# A nanobody against the sulfurtransferase GlpE

The surface this nanobody covers on GlpE, a thiosulfate sulfurtransferase from Psychromonas, takes in parts of two helices, a strand and the neighbouring loops. It mixes hydrophobic side chains with acidic ones and with exposed backbone.

Target sequence: MSTFKLIEIAETKQRLQSEEAILVDTRDQQSFAADHVKGAFNLNNDTLKEFVDAVEFETPVFVVCYHGNSSKGVAQYLAEQGYEDTYSVEGGMTLWRELFPVESEAKL

Starting nanobody: QLQLVESGGGLVQAGGSMRLSCAASGTIVLMVIGWHRQAPGKQRELVAKIWSVGTNYDDSVKGRFTISRDNTKNTVYLQMNSLKVEDTAVYYCAAGTRRSKGFDYWGQGTQVTVSS

Predicted starting complex, target first:
Amino acid sequence: MSTFKLIEIAETKQRLQSEEAILVDTRDQQSFAADHVKGAFNLNNDTLKEFVDAVEFETPVFVVCYHGNSSKGVAQYLAEQGYEDTYSVEGGMTLWRELFPVESEAKL
Amino acid sequence: QLQLVESGGGLVQAGGSMRLSCAASGTIVLMVIGWHRQAPGKQRELVAKIWSVGTNYDDSVKGRFTISRDNTKNTVYLQMNSLKVEDTAVYYCAAGTRRSKGFDYWGQGTQVTVSS
């Protein structure tokens, strides 16, 4: 299987709590630092190798961006690299921050 | 090689609180981090673990202990409240990647002694 699935924010949160899964955030570093889901990994070209080296293909991977559009492309890319259980999170961080707590790295 | 160093242990009266810290020499955000303990004459047991946004606790500490982390400092914490004499143990921080399905890196441990 070389494609991703769509998922809603509430189900993403529930699965992240119940499974040893990972949330990746594809937004730029400044947006990530300003707010993000606690424990999320900021995935970009500079951190992709670190991600692939550490995260096995069987791990569920949930991809969030600003609004849930560009995360589809990243989720598809990861599926094509061999990740067996990949998701694009609908609504992105714009919706997530309205529903659930987020954290900041205390940088400007 | 990732290195882990525990701190914050010591002597505390029953009912008291203590926070342990585990400083990592490198990034830990993609890792599963666990706090383990070994009481005299007992096998080492997992007390709490943290991954991405999820946590899990042994039933004996649920509601009393909280694991957390600060990825900008590469540090994991174990906040221990309502301590009991049976919590007396050497506490170890451990880390593993999801590829290993276990814990590959271990600290040297910090002693926690709970007096009645």
């Amino acid at each position: 299987m070389s494609t991703f699935k769509l998922i809603e924010i509430a189900e993403t949160k529930q699965r992240l709590q119940s499974e040893e899964a990972i949330l990746v955030d594809t937004r730029d570093q400044q947006s990530f630092a300003a707010d993000h889901v606690k424990g999320a990994f900021n995935l970009n070209n500079d951190t992709l190798k670190e991600f692939v080296d550490a995260v096995e293909f069987e791990t569920p991977v949930f991809v969030v961006c600003y609004h849930g559009n560009s995360s589809k492309g990243v989720a598809q890319y990861l599926a094509e690299q061999g990740y067996e259980d990949t998701y694009s999170v609908e609504g992105g961080m714009t919706l997530w921050r309205e529903l659930f707590p987020v954290e900041s790295e205390a940088k400007l | 090689q990732l290195q882990l160093v525990e701190s914050g242990g010591g002597l505390v009266q029953a009912g008291g609180s203590m926070r342990l810290s585990c400083a990592a020499s490198g990034t830990i955000v993609l890792m599963v981090i666990g706090w383990h303990r070994q009481a005299p004459g007992k096998q080492r047991e997992l007390v709490a673990k943290i991954w991405s946004v999820g946590t899990n606790y042994d039933d004996s500490v649920k509601g009393r202990f909280t694991i957390s982390r600060d990825n900008t400092k590469n540090t994991v914490y174990l906040q221990m409240n309502s301590l009991k004499v049976e919590d007396t143990a050497v506490y170890y921080c451990a880390a593993g990647t999801r590829r290993s399905k276990g814990f590959d890196y271990w600290g040297q441990g910090t002693q926690v002694t709970v007096s009645s």

Numbering runs sequentially along each chain and follows no antibody scheme. At the start, the binder's CDR1 loop lies against the hydrophobic patch around target Phe41 and Phe51. CDR2 meets target Leu16, Glu19 and Glu20, while CDR3 touches target Asp53, Ala54 and Glu56.

Each trial makes a substitution in the incumbent, the best design so far. All structures and changes in binding here come from computation, not experiment.

## CDR2 at the acidic loop

Trial 1, Trp51Tyr, leaves predicted binding about the same. The binder's tryptophan rests against target Glu19 and Glu20 and hydrogen-bonds to the backbone of Leu16 and Glu19. Tyrosine instead contacts only Glu20, with a hydrogen bond. Binder Ser52 also gains a bond to the backbone of target Ala21, and binder Arg99 reaches target Val55. These exchanges may roughly cancel, and the starting design stays.

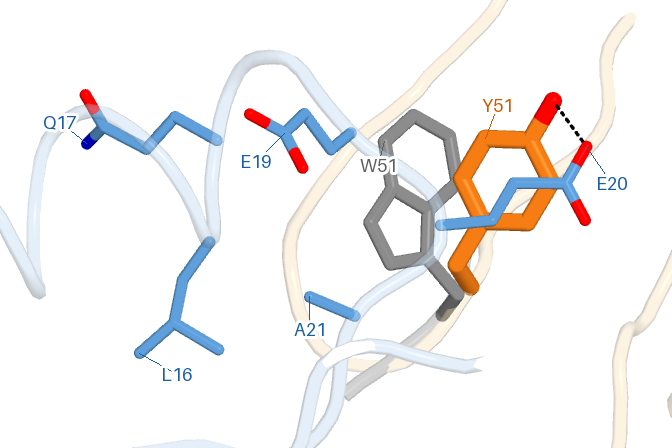
Trp51Tyr, with the old side chain in gray, the new one in orange and target residues, including Leu16, Glu19 and Glu20, in blue. Only one of the repeated predictions is pictured each time, with dashes for its possible hydrogen bonds; the discussion ignores those that don't recur across predictions.

## CDR1 on the hydrophobic patch

Trial 2, Val29Tyr, is a predicted loss. Valine sits against target Phe41, whereas the tyrosine variant cannot be placed with confidence. A large ring may fit poorly here, though there are no new contacts to confirm it.

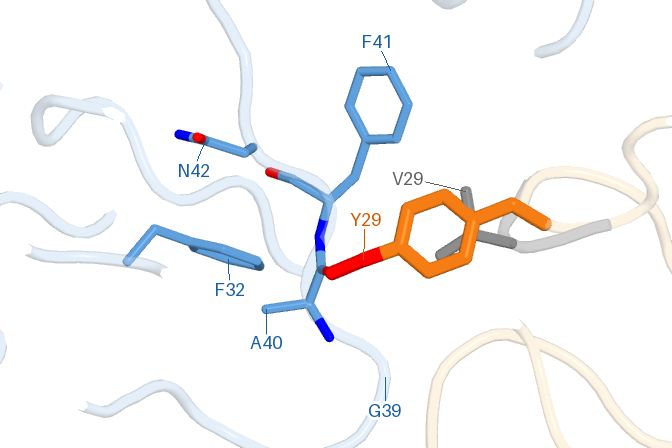
Val29Tyr near target Ala40, Phe41 and Asn42.

In trial 3, Leu30Arg is expected to give a weaker binder. Leucine nestles among target Ile22, Phe41, Glu50, Phe51 and Ala54, and the arginine variant has no reliable pose. Burying a charge in this mostly nonpolar site is probably costly, even with a glutamate nearby. Neither CDR1 substitution is kept.

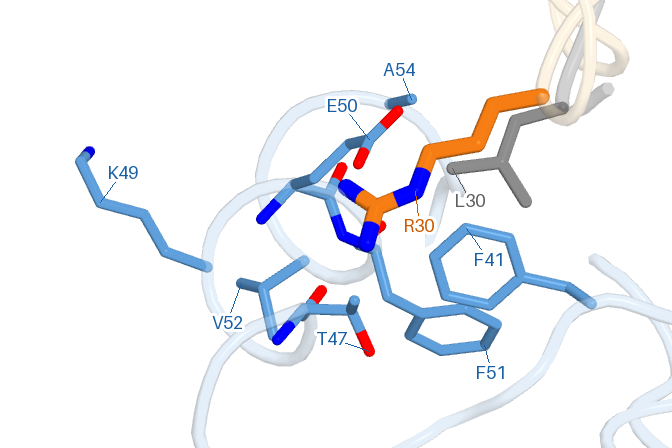
Leu30Arg, laid onto the earlier design's pose, with target Phe41, Glu50, Phe51 and Ala54.

## CDR2 along the end of a target helix

Trial 4, Thr55Asn, brings a predicted gain and becomes the incumbent. Both residues only graze target Gln17, so direct contact does not explain the result. The effect may come through the shape of the loop, since binder Ser52 now touches target Ile22 and hydrogen-bonds to the backbone of target Gly39.

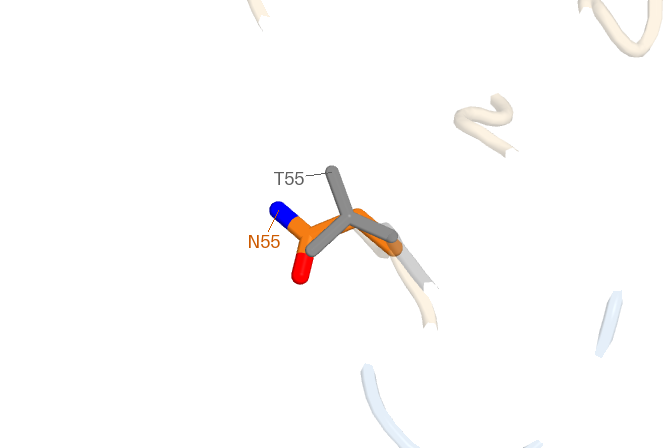
Thr55Asn, with no target residue close enough to draw.

Trial 5 makes Trp51Tyr in this new background, for a predicted loss. Tyrosine keeps the contact with target Glu20 but gives up the packing against Glu19 and the bonds to the Leu16 and Glu19 backbone. Binder Val53 reaches target Gln17, while binder Ser52 loses target Ile22 and a bond to the backbone of target Leu23. Unlike in trial 1, no new hydrogen bonds appear, which may account for the difference.

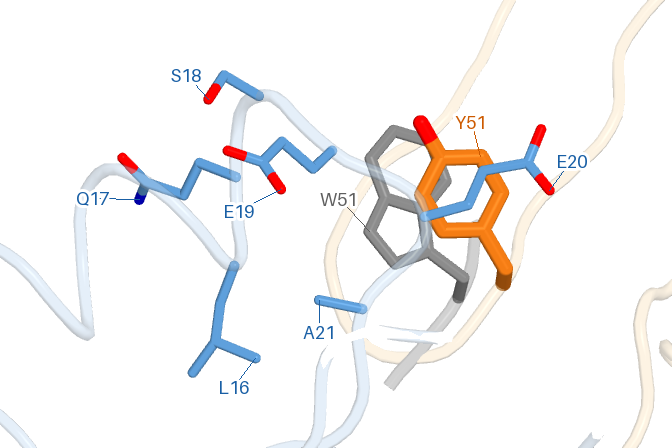
Trp51Tyr beside the target stretch from Leu16 to Ala21.

The Asn55Pro variant of trial 6 is expected to be a weaker binder. The light touch on target Gln17 goes, and binder Trp51 loses its hold on target Leu16 and Glu19. Binder Trp51 and Ser52 both engage target Ala21 instead, and binder Arg98 forms a salt bridge with target Glu56. Proline restricts the backbone and lacks an amide hydrogen, so it may strain the loop. Asn55 stays.

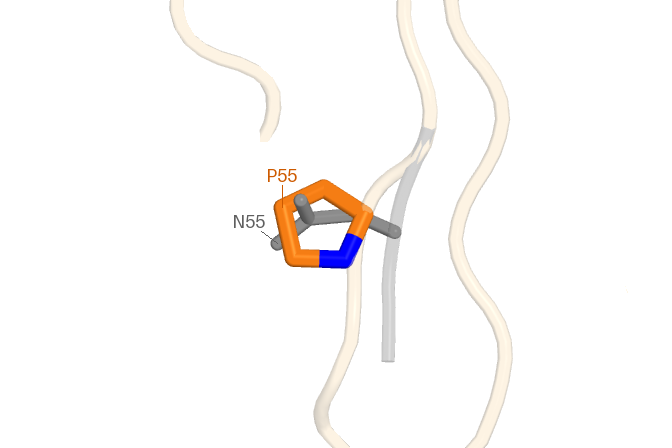
Asn55Pro, with the old binder laid onto the new pose and no target residue near enough to show.

Trial 7, Gly54Lys, produces a large predicted gain and is carried forward. Glycine merely brushes target Leu16 and Gln17, whereas lysine lies along Ser18, Glu19 and Glu20. A long, positive side chain plausibly suits this acidic stretch, even without a modelled salt bridge. Binder Trp51 also changes partners, leaving target Leu16 and Glu19 for the nonpolar Ala21, Ile22 and Val55.

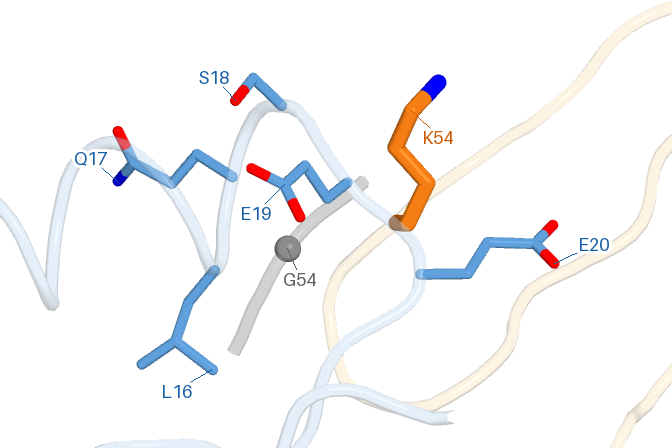
Gly54Lys with target Ser18, Glu19 and Glu20.

In trial 8, Asn56Tyr is a predicted loss and is discarded. Asparagine makes glancing contact with target Glu20, and tyrosine finds no steady partner. Binder Trp51 loses target Val55, and binder Lys101 loses a salt bridge to target Glu56, suggesting that the added bulk disturbs the fit elsewhere.

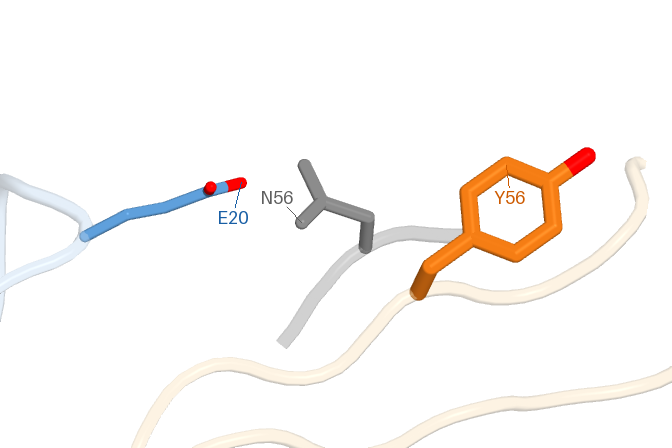
Asn56Tyr near target Glu20.

## CDR3 against the target backbone

Trial 9, Arg99Ile, is expected to weaken binding. In the incumbent, arginine runs along target residues Val52 to Glu56 and hydrogen-bonds to the backbone of Val52 and Val55, while its own backbone bonds to that of target Ala54. Isoleucine preserves the packing from Asp53 to Glu56, but its side chain cannot donate hydrogen bonds, a likely cause of the loss. The bond from binder Arg98 to target Thr59 also goes.

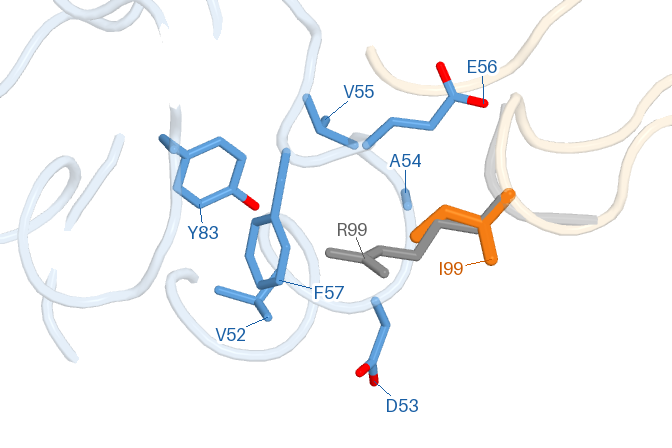
Arg99Ile beside target residues Val52 to Phe57.

A predicted loss also follows Arg99Val in trial 10. Valine covers the same target residues as isoleucine and likewise lacks arginine's hydrogen bonds. Nonpolar contact alone seems an incomplete replacement.

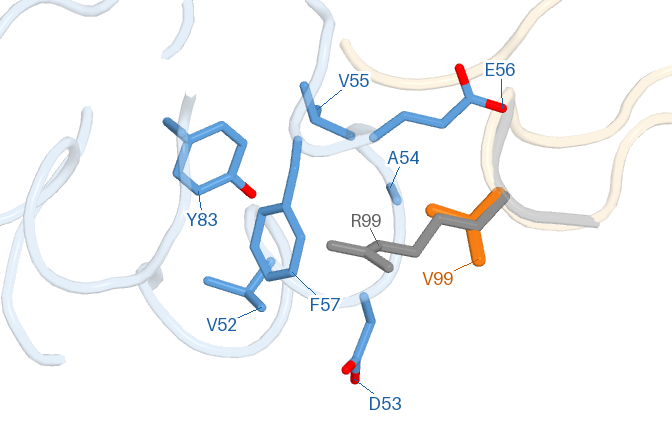
Arg99Val with target Asp53, Ala54, Val55 and Glu56.

With Arg99His, trial 11 is expected to give a much weaker binder. Histidine touches only target Ala54 and Glu56. Although it can donate a hydrogen bond, it is probably too short to reach arginine's partners. Binder Trp51, Thr97 and Arg98 also lose their packing against target Val55, Ala54 and Glu56, respectively. The incumbent keeps Arg99.

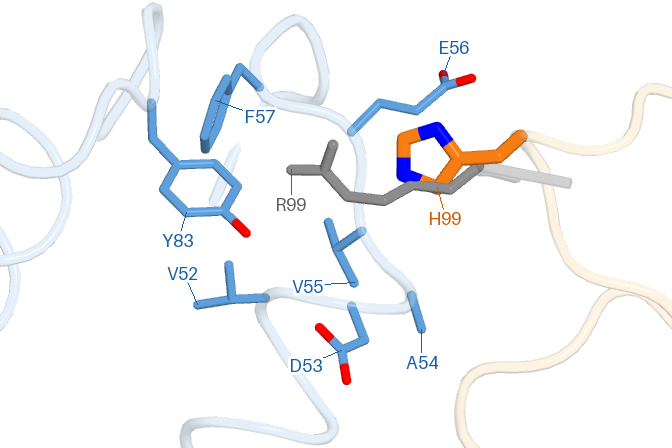
Arg99His with target Val52, Ala54, Val55 and Glu56.

## CDR1 and CDR2 around target Ile22

Trial 12, Leu30Tyr, is a large predicted loss. Leucine contacts target Phe41, Glu50, Phe51 and Ala54 in the incumbent, and no dependable placement emerges for the variant. Together with trial 3, this suggests a site that suits a medium aliphatic side chain better than a larger, more polar one.

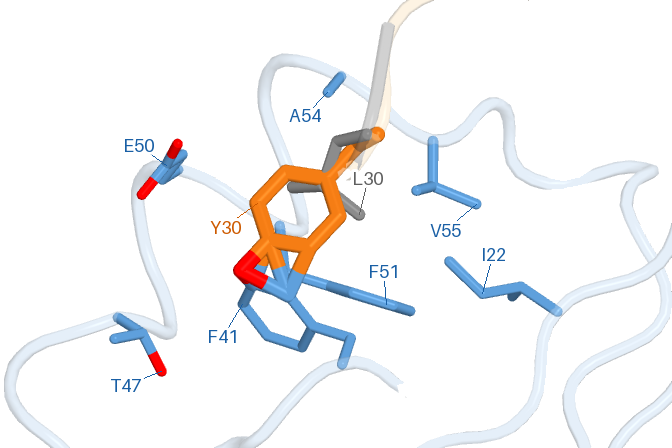
Leu30Tyr among target Ile22, Phe41, Phe51 and Ala54.

Predicted binding falls sharply with Ser52Gly in trial 13. Serine's hydrogen bond to the backbone of target Ala21 disappears, and glycine makes no lasting contact. Binder Trp51 loses target Val55, and binder Arg99 loses its backbone bond to target Ala54. Glycine may cost both an anchor and some stiffness in the loop.

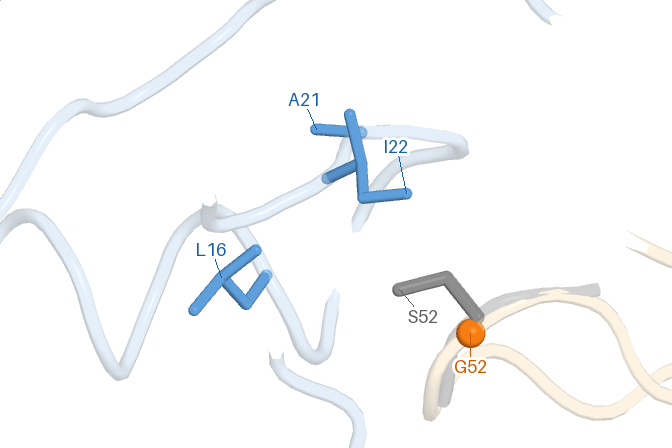
Ser52Gly near target Leu16, Ala21 and Ile22.

Trial 14, Trp51Gln, is expected to yield a far weaker binder. Tryptophan now lies against target Glu20, Ala21, Ile22, Val55 and Thr59, while the glutamine variant's pose is uncertain. A flexible amide is presumably a poor substitute for a broad ring on this partly nonpolar surface.

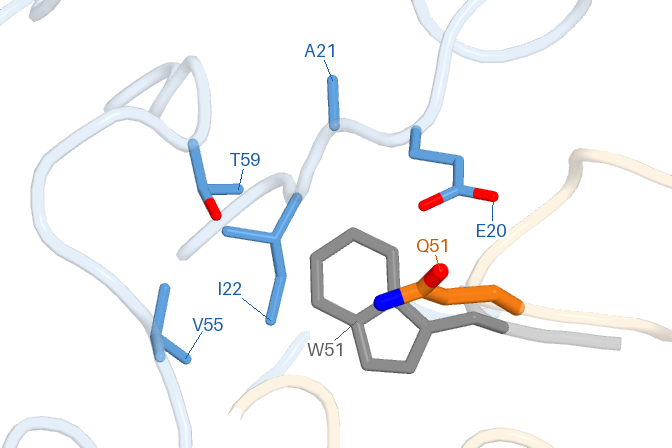
Trp51Gln with target Glu20, Ala21, Ile22, Val55 and Thr59.

Trial 15 makes Trp51Tyr with Lys54 and Asn55 in place, and this variant is expected to be a stronger binder. It becomes the incumbent. Tyrosine retains only target Glu20 and Ala21, but binder Leu30 picks up target Ile22 and Val55, both previously touched by tryptophan. The smaller ring may let leucine settle in more fully, outweighing the lost bond from binder Ser52 to target Ala21. The same substitution is neutral in trial 1 and a predicted loss in trial 5, where tryptophan still has backbone hydrogen bonds to give up. Its value evidently depends on the surrounding residues.

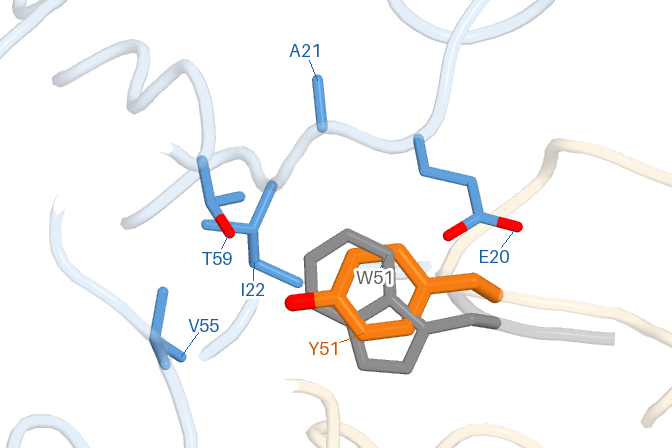
Trp51Tyr with target Glu20, Ala21, Ile22 and Val55.

Trial 16, Tyr51Lys, gives a large predicted loss, so Tyr51 stays. Lysine touches target Glu20 but not Ala21. The backbones of binder residues 52 to 54 gain hydrogen bonds to that glutamate, yet binder Lys49 loses its salt bridge to it, and binder Val53 loses target Leu16 and Lys38. As with glutamine, removing the ring seems costly, and another positive charge near binder Lys49 and Lys54 may disrupt existing pairings.

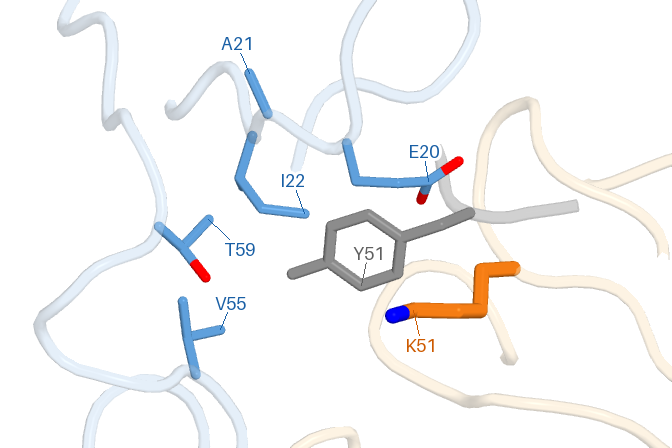
Tyr51Lys beside target Glu20, Ala21 and Ile22.

## CDR3 at target Val55

In trial 17, Arg99Leu is expected to weaken binding greatly and is not kept. Leucine touches target Asp53, Ala54 and Glu56, but lacks arginine's bonds to the Val52 and Val55 backbone and its packing against Val55. Histidine also loses that packing, whereas isoleucine and valine retain it, which may explain their smaller predicted losses.

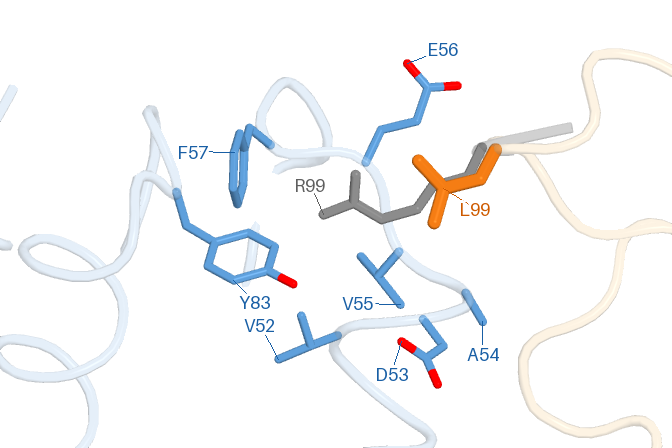
Arg99Leu beside target residues Val52 to Phe57.

## The whole interface

The best design carries Trp51Tyr/Gly54Lys/Thr55Asn. It is expected to be a much stronger binder than the starting nanobody, and its interface is modelled with confidence.

Final sequence: QLQLVESGGGLVQAGGSMRLSCAASGTIVLMVIGWHRQAPGKQRELVAKIYSVKNNYDDSVKGRFTISRDNTKNTVYLQMNSLKVEDTAVYYCAAGTRRSKGFDYWGQGTQVTVSS

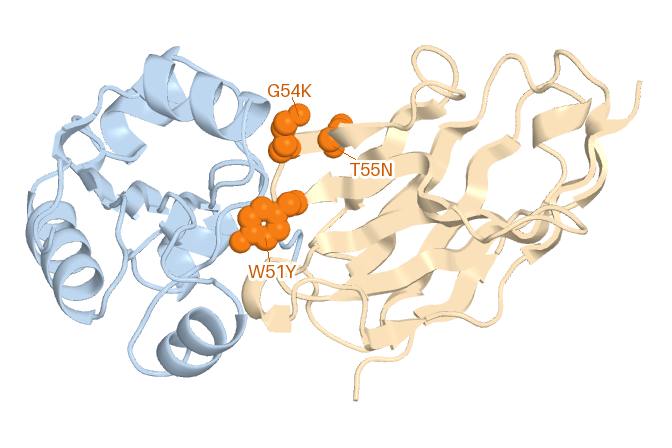
The final complex, with the target in pale blue, the binder in pale orange and the side chains that differ from the start as orange spheres.

On the hydrophobic patch around target Phe41, the predictions favor modest aliphatic side chains, binder Val29 and Leu30. Around target Glu20, they favor positive charges at binder positions 49 and 54 and an aromatic ring at 51, preferably tyrosine once Lys54 and Asn55 are present. Binder Ser52 and Asn55 are also preferred, perhaps for the shape they give CDR2. In CDR3, binder Arg98 pairs with target Glu20 and Glu56, and position 99 does best with arginine, which both packs against the target and hydrogen-bonds to its backbone.

The predictions disfavor tyrosine at binder positions 29, 30 and 56, arginine at 30, glutamine or lysine at 51, glycine at 52, proline at 55, and every shorter side chain tried at 99.